# Replacements in a minibinder against D,D-heptose 1,7-bisphosphate phosphatase

The target was D,D-heptose 1,7-bisphosphate phosphatase from Alphaproteobacteria.

Target sequence: MAREDGLAQWVNIASRPAAGTPALFLDRDGTIIENIAYLSDPEAVSLIPGALETIGTFRAAGFAVIIVTNQSGVARGLVSPEQYHAVDSAVLERLGSGAVDASYACPFHLEGRDPYAVDHPWRKPRGGMIRAAAEDLQLDLAGSIMVGDSLTDIVAAADAGVGHAIHVLTGHGARERAAVEQWIAEQRRDGFGPRVKCVASIAELEPGRIVS

Starting binder sequence: SLDDLFEDFLDLLEREDDDDGDAGDRFSRRDRREIKRAYRKAKRRGDKAAMLFLLAEALEYYDDFYDYLDKVN

Modelled complex:
């Protein structure tokens, strides 16, 4: 699979699941790690309680695990590419070897600096990173789950054709829960997008209760 | 309702504290008009997916913008 110039450095594929594997797609900030705006210090990475255990249960259930994260700090010059990679490495280290199959980051933001000042299809609520992961790793999107703390994550899942989405209250979640609940009401009436469930945190996710 | 949520977001944008006129103009009356126009166009079409997308984009933009201002000040 070919990448446009500059995109390869924003993708880290550590392992390749079998073709047709469903994925647990994870927002990073506020979902698996404590949210810090424009996080650039790998020593400040702190896992949200239950993140490691939940990832393990989904891997045991046969899911690939894929991180998909907007990183506008790169576009804004607040996080260097090297700092992004150091933080990404720290997250993967804290989760442990074999926990994450791949991470995808969108460094673009229209109000950033060149070469990142682009309205890019990878930036959530667009589903471009999710689609890229599915193409790269031949994932079953309809059987997949997107977990995040923002309406942005739910809409990105809808845009990419992910079958299930989970909203958490960690990070920005409490502030955005009402919007997500309104989205659920509108979408259920009109019959489009993922099945959405609301939980308090990533610690509450169980594969058998989402996709059974 | 989606309309209520979108109007609340637009109100937050209008209450934006602008200590520097130049910086505030990027998230200015012009930007708010464009977002509002796109939302109304989607609503006239009955395109709820587009309405939800615009709301999600607006919320992400709002959070990022305030994080940016806090970081650089």
């Amino acid at each position: 699979m070919a990448r446009e110039d500059g995109l390869a450095q924003w993708v880290n594929i550590a392992s390749r699941p079998a073709a047709g594997t469903p994925a647990l797609f994870l927002d990073r900030d506020g979902t698996i790690i404590e949210n810090i705006a424009y996080l650039s210090d790998p020593e400040a990475v702190s896992l949200i309680p239950g993140a490691l255990e939940t990832i393990g249960t989904f891997r045991a259930a046969g899911f690939a695990v894929i991180i998909v994260t907007n990183q506008s700090g790169v576009a804004r010059g607040l996080v260097s590419p090297e700092q992004y990679h150091a933080v990404d490495s720290a997250v993967l280290e804290r989760l442990g070897s074999g926990a994450v199959d791949a991470s995808y980051a969108c460094p673009f933001h229209l109000e950033g600096r060149d070469p990142y000042a682009v309205d890019h299809p990878w930036r959530k609520p667009r589903g471009g990173m999710i689609r890229a992961a599915a193409e790269d790793l031949q994932l079953d999107l309809a059987g997949s789950i997107m977990v995040g703390d923002s309406l942005t994550d739910i809409v990105a899942a809808a845009d990419a054709g992910v079958g299930h989405a989970i909203h958490v209250l960690t990070g920005h979640g409490a502030r955005e829960r009402a919007a997500v609940e309104q989205w659920i009401a509108e979408q259920r009436r009109d019959g489009f997008g993922p099945r959405v469930k609301c939980v308090a945190s990533i610690a509450e996710l169980e594969p058998g209760r989402i996709v059974s | 309702s989606l309309d209520d949520l979108f109007e609340d977001f637009l109100d937050l944008l209008e209450r934006e504290d602008d200590d520097d006129g130049d910086a505030g103009d990027r998230f200015s009356r012009r930007d708010r008009r464009e977002i509002k126009r796109a939302y109304r166009k989607a609503k006239r079409r009955g395109d709820k997916a587009a309405m939800l997308f615009l709301l999600a984009e607006a919320l992400e933009y709002y959070d990022d913008f305030y994080d940016y201002l806090d970081k650089v000040n």

All structures and outcomes below were predicted by a structural model and, however plausible, have not been checked by experiment.

1. The first step combined Phe53Tyr and Asp64Gln in the binder's third helix. Phe53 had rested against the target's Pro125, Arg126 and Val155, while Asp64 had hydrogen-bonded to Tyr38, Ser72 and His109 and formed a salt bridge with Arg76. Predicted affinity decreased, and the starting design was kept. The variant could not be placed reliably on the target. Losing the salt bridge may have mattered in this background, but neither replacement was tested alone.

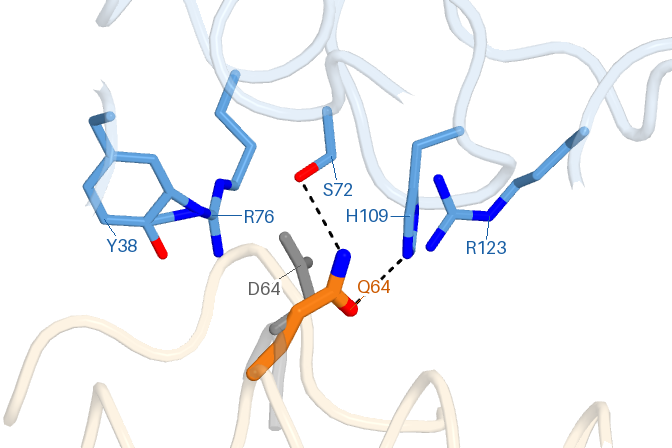
Asp64Gln near the target's Tyr38, Ser72, Arg76 and His109, with the old side chain gray, the new one orange and target residues blue. In every panel, a dashed line is a polar contact in that particular model; the text follows the consensus of the predictions, so the two can differ.

2. Tyr61Arg and Asp64His changed binder residues that had both touched the target's His109, Asp64 as part of its wider polar network. The modelled interface deteriorated, and the pair was dropped. No dependable binding arrangement emerged. One possibility is that removing an acid and adding a base suited the nearby target residues Arg76 and Arg123 poorly.

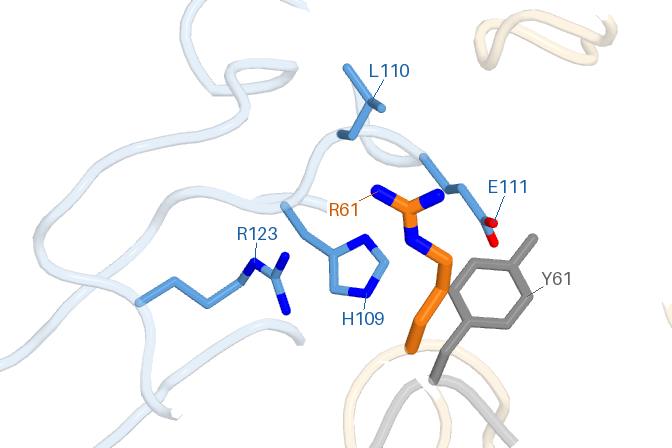
Tyr61Arg beside the target's His109, Leu110, Glu111 and Arg123.

3. Asp20Asn altered a first-helix residue with no lasting target contact, and Leu52Phe enlarged a third-helix residue that had leaned on the target's Trp183 and Phe192. Predicted affinity increased greatly, making this the best design so far. Phe52 kept those partners and also reached Leu151, Gln182 and Glu186, although the binder's Tyr61 left His109. Since Asn20 remained out of contact, the likelier cause was the broad ring filling a partly aromatic hollow better than leucine.

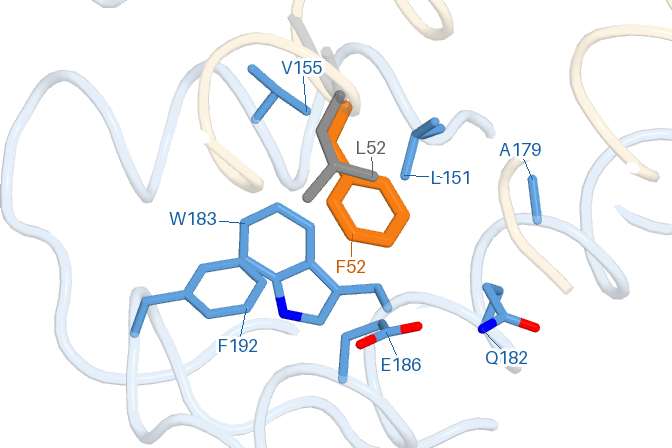
Leu52Phe among the target's Leu151, Gln182, Trp183, Glu186 and Phe192.

4. Next came Leu2Tyr and Asp63Glu. Leu2, in the first helix, had touched the target's Gln182. Asp63, in the third, had lain against His172 and paired with Arg175, close to the like-charged Glu176. The replacements were predicted to impair binding and were discarded. Tyr2 contacted Gln182 and Glu186, but the binder shifted and Glu63 found no stable partner. The binder's Tyr66 met Arg175 and Glu176, while its Leu5, Ala56 and Tyr62 lost contacts. The bulky tyrosine may have displaced the helices, though the longer acid could also have contributed.

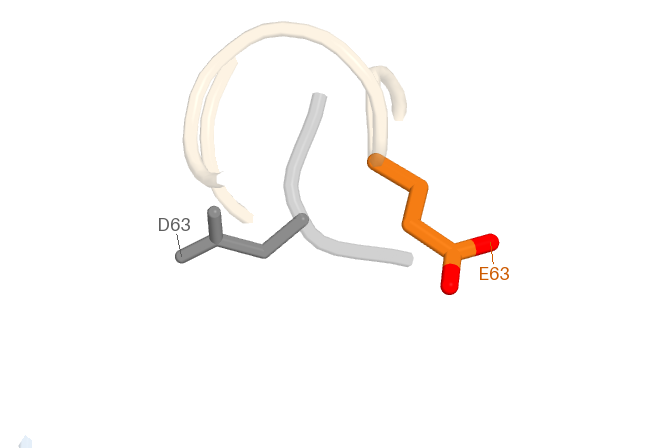
Asp63Glu, with the earlier binder overlaid on the variant and no target residue near enough to draw.

5. This step joined Leu2Ile, Phe52Leu, Glu57Gln and Leu59Glu. On the target, Leu2 had touched Gln182, Phe52 the hollow around Trp183, Glu57 Pro125, and Leu59 both Leu151 and Glu176. Predicted affinity fell sharply, so none was retained. The model found no convincing placement. Removing the ring and putting an acid between a leucine and a glutamate were both plausible causes.

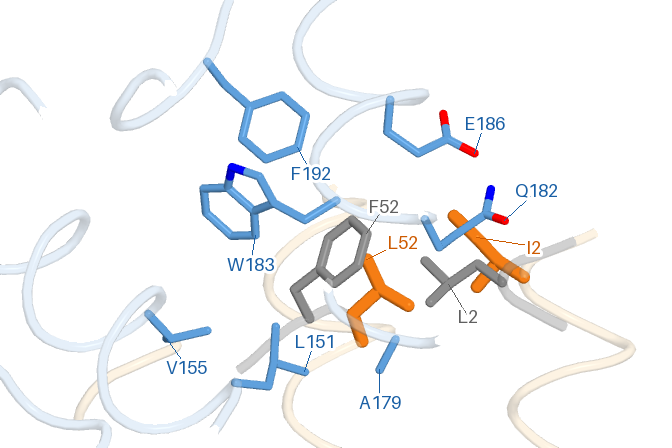
Phe52Leu and Leu2Ile, overlaid on the earlier complex near the target's Gln182, Trp183, Glu186 and Phe192.

6. Ala56Thr and Tyr68Asp both lay in the third helix. Ala56 had nestled against the target's Pro125, Leu151 and Val155, with a backbone hydrogen bond to Thr152. Tyr68 had contacted Tyr38, Arg76 and Leu78. Predicted affinity was essentially unchanged, and the best design so far stood. Thr56 fitted against Pro125, Leu151 and Thr152, but Asp68 lost touch with the target, and the binder's Glu57 and Glu60 shed contacts. The contacts did not explain why these losses cost so little.

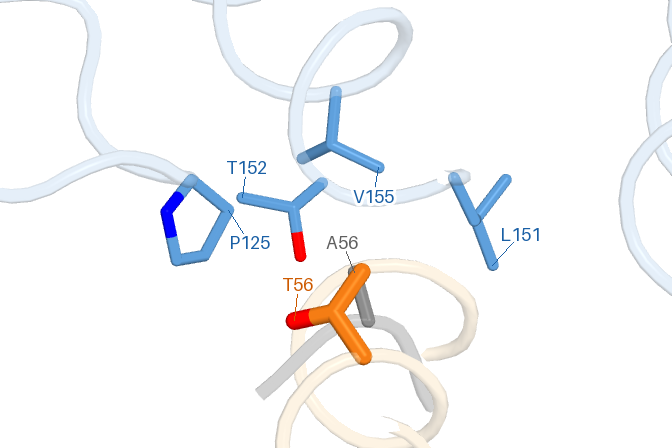
Ala56Thr among the target's Pro125, Leu151, Thr152 and Val155.

7. Leu55Lys replaced a hydrophobic neighbor of the target's Leu151, and Asp63Tyr replaced the acid paired with Arg175. The modelled interface deteriorated severely, and both were rejected. With no reliable complex to inspect, the cause could only be inferred: lysine brought charge to a nonpolar contact, while tyrosine put a large ring at a polar one.

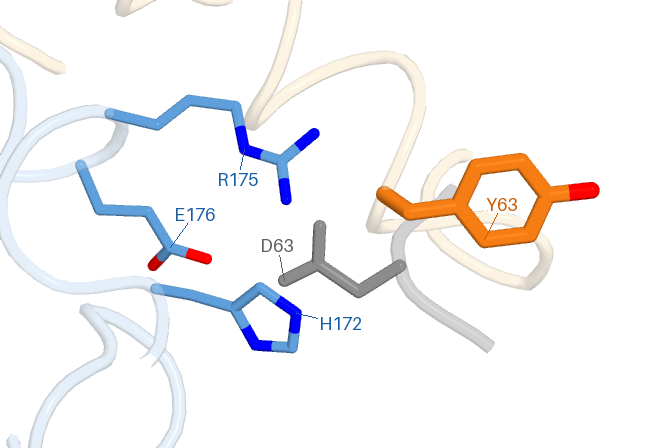
Asp63Tyr, overlaid on the earlier complex beside the target's His172, Arg175 and Glu176.

8. Phe52Tyr added a hydroxyl to the ring beside the target's Trp183. It came with Glu60Ile, at a residue that had hydrogen-bonded to Asn70, paired with Arg123 and touched Thr152. Predicted affinity decreased, and the variant was set aside. Tyr52 preserved the ring's contacts and added hydrogen bonds to Glu186 and the backbone of Gln182 and Trp183. Ile60 kept only Thr152, so the loss of its polar partners probably outweighed any benefit.

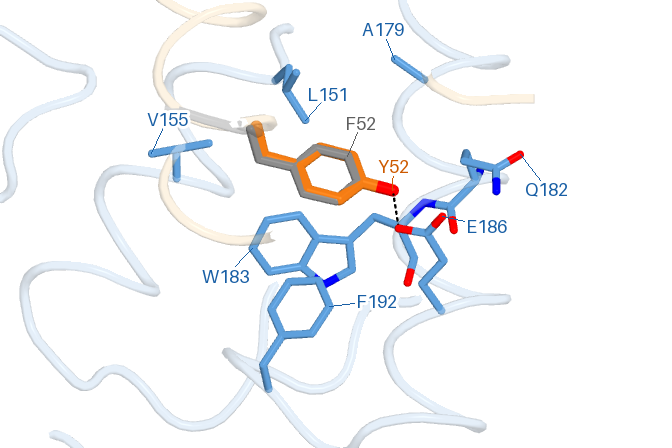
Phe52Tyr among the target's Leu151, Gln182, Trp183, Glu186 and Phe192.

9. Asp63Asn neutralized the acid near the target's Arg175 and Glu176, while Asp67Lys reversed a charge lying against Ala37 and Tyr38. The modelled interface was about as good as before, and neither was adopted. Asn63 hydrogen-bonded to Arg175 and Glu176, and Lys67 kept the old neighbors. Giving up a salt bridge may have been balanced by relief from repulsion.

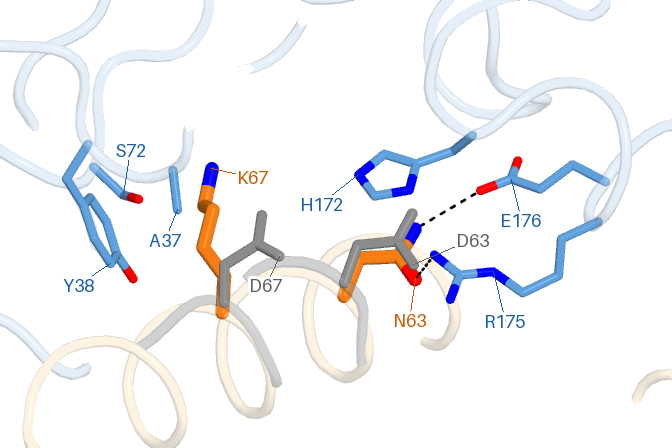
Asp63Asn and Asp67Lys near the target's Ala37, Tyr38, Arg175 and Glu176.

10. Glu57Lys changed the charge beside the target's Pro125, and Glu60Asp shortened the acid that had reached Asn70, Arg123 and Thr152. Predicted affinity held about level, leaving the best design so far in place. Lys57 paired with Asp119 but also approached the positive Arg126. Asp60 lost Asn70 yet kept the Arg123 salt bridge, suggesting that its charge mattered more than its length.

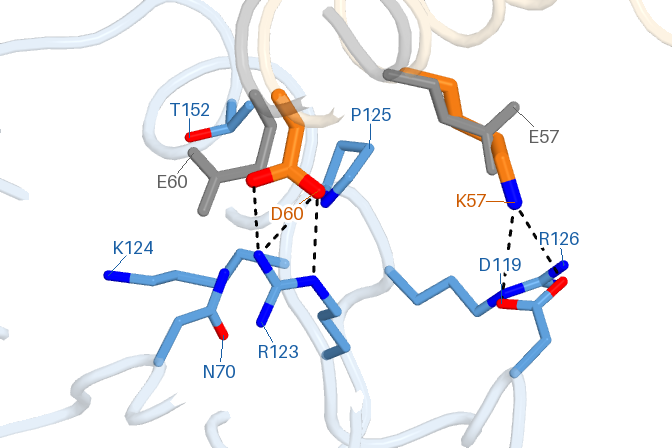
Glu60Asp and Glu57Lys near the target's Asn70, Asp119, Arg123, Pro125 and Arg126.

11. Leu2His, at the contact with the target's Gln182, accompanied Glu60Pro, at the salt bridge with Arg123. The pair was predicted to impair binding greatly and went no further. The binder's position became uncertain. Proline was the stronger suspect, because it removed the acid and, lacking a backbone amide hydrogen, tends to disrupt helices.

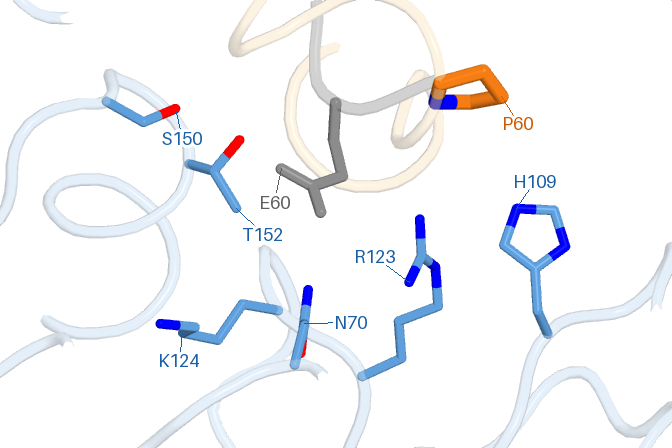
Glu60Pro, overlaid on the earlier complex near the target's Asn70, Arg123 and Thr152.

12. Ser28Phe and Glu34Arg altered second-helix residues with no persistent target contact. They were combined with Phe53Tyr, beside the target's Pro125, Arg126 and Val155, and Asp64Gln, in the polar network around Ser72 and Arg76. The modelled interface improved, and all four entered the best design so far. Tyr53 kept the same neighbors, and Gln64 hydrogen-bonded to Tyr38, Ser72 and Arg76. Phe28 and Arg34 made no consistent contact, so the source of the gain was unclear. The replacements at 53 and 64 had lowered predicted affinity in step 1, so their effect apparently depended on the rest of the binder, which now included Phe52.

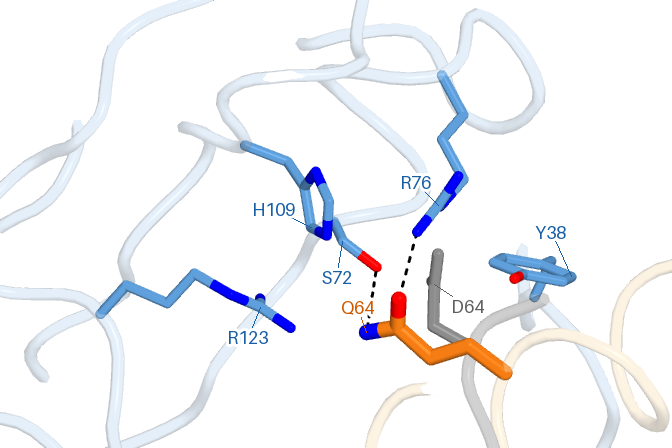
Asp64Gln near the target's Tyr38, Ser72, Arg76 and His109.

13. Phe52His changed the ring lying against the target's Gln182, Trp183, Glu186 and Phe192, and Asp63Glu again lengthened the partner of Arg175. Predicted affinity decreased, and both were abandoned. Glu63 kept its salt bridge this time and hydrogen-bonded to His172. His52 retained only Trp183 and a hydrogen bond to Glu186, while the binder's Lys48 lost its salt bridge to that glutamate. The smaller, more polar ring probably filled the hollow less well.

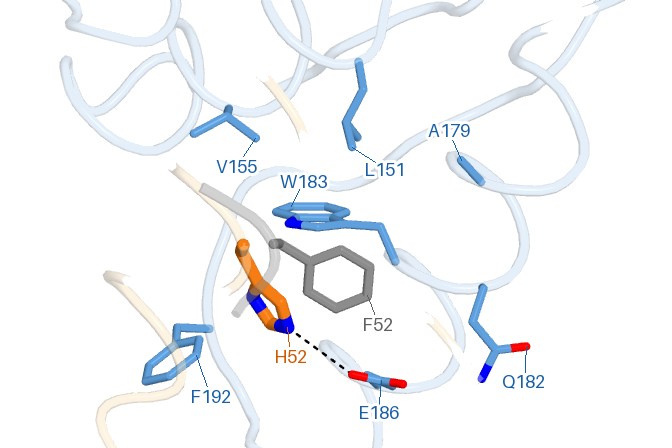
Phe52His among the target's Gln182, Trp183, Glu186 and Phe192.

14. Arg26His, at a second-helix residue without a regular target partner, was paired with Glu57Val, beside the target's Pro125. There was no appreciable change in predicted affinity, and neither was carried forward. His26 only grazed Arg76 and Glu111, the binder's Arg30 gained a salt bridge with Glu111, and Val57 still met Pro125. That contact apparently did not require a particular charge.

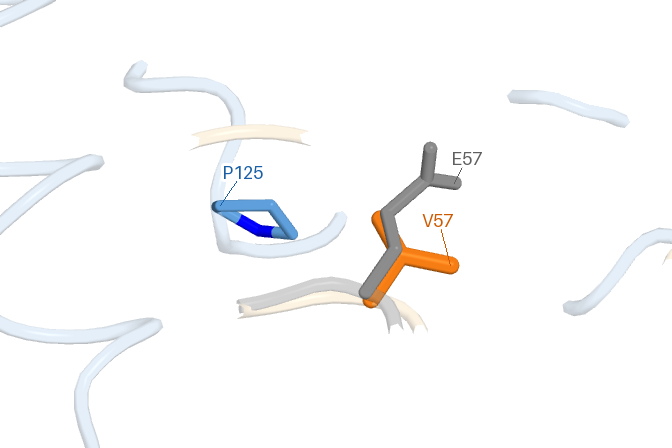
Glu57Val beside the target's Pro125.

15. Leu2Val shortened a residue that by now only brushed the target's Gln182. Asp67Glu lengthened one that had touched Ala37 and Tyr38 and hydrogen-bonded to His172. Predicted affinity increased, and both were kept. Val2 formed a backbone hydrogen bond with Glu186. Glu67 left Tyr38 but retained Ala37 and His172 and gained a hydrogen bond to Asn35, while the binder's Phe52 also reached Gln187. The acid's extra reach may have helped, although its share could not be separated from that of Val2.

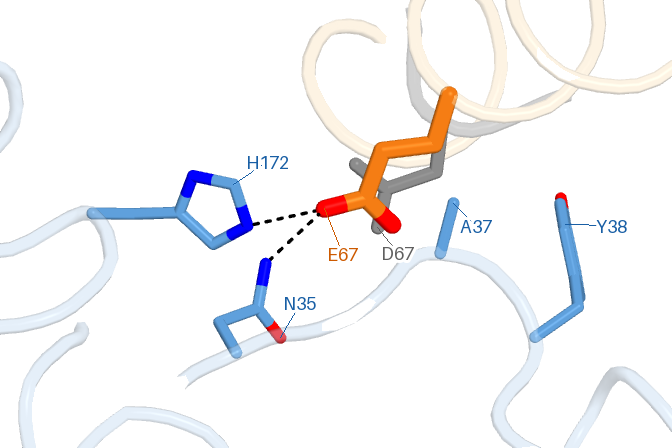
Asp67Glu among the target's Asn35, Ala37, Tyr38 and His172.

The design from step 15 was the best overall, with far higher predicted affinity than the start and a confidently modelled interface. It carried Leu2Val, Asp20Asn, Ser28Phe, Glu34Arg, Leu52Phe, Phe53Tyr, Asp64Gln and Asp67Glu. Its second helix also met the target, with the binder's Phe28 against Arg76 and its Phe27, Arg30 and Asp31 around Glu111.

Final binder sequence: SVDDLFEDFLDLLEREDDDNGDAGDRFFRRDRRRIKRAYRKAKRRGDKAAMFYLLAEALEYYDQFYEYLDKVN

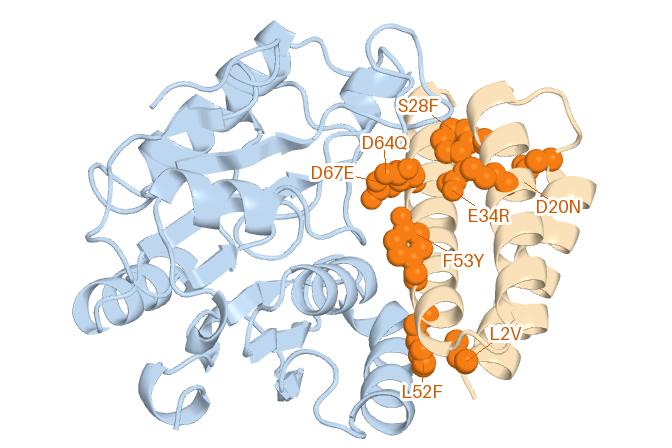
The final complex, with the target pale blue, the binder pale orange and side chains that differ from the start as orange spheres.

The predictions favored a binder whose third helix carried most of the interface. Its hydrophobic end was best served by phenylalanine at 52 against the target's Trp183, an aromatic ring at 53, a small residue at 56, and leucines at 55 and 59 against Leu151. Farther along, the favored residues were polar: an acid at 60 for the target's Arg123, aspartate or asparagine at 63 for Arg175, glutamine at 64 for Ser72 in the later background, and glutamate at 67 for Asn35 and His172. Valine suited binder position 2, and position 57 tolerated varied side chains. Because replacements always came in groups, the warnings were provisional, but the predictions argued against leucine or histidine at 52, charge at 55 or 59, isoleucine or proline at 60, and bulky rings at 2 or 63.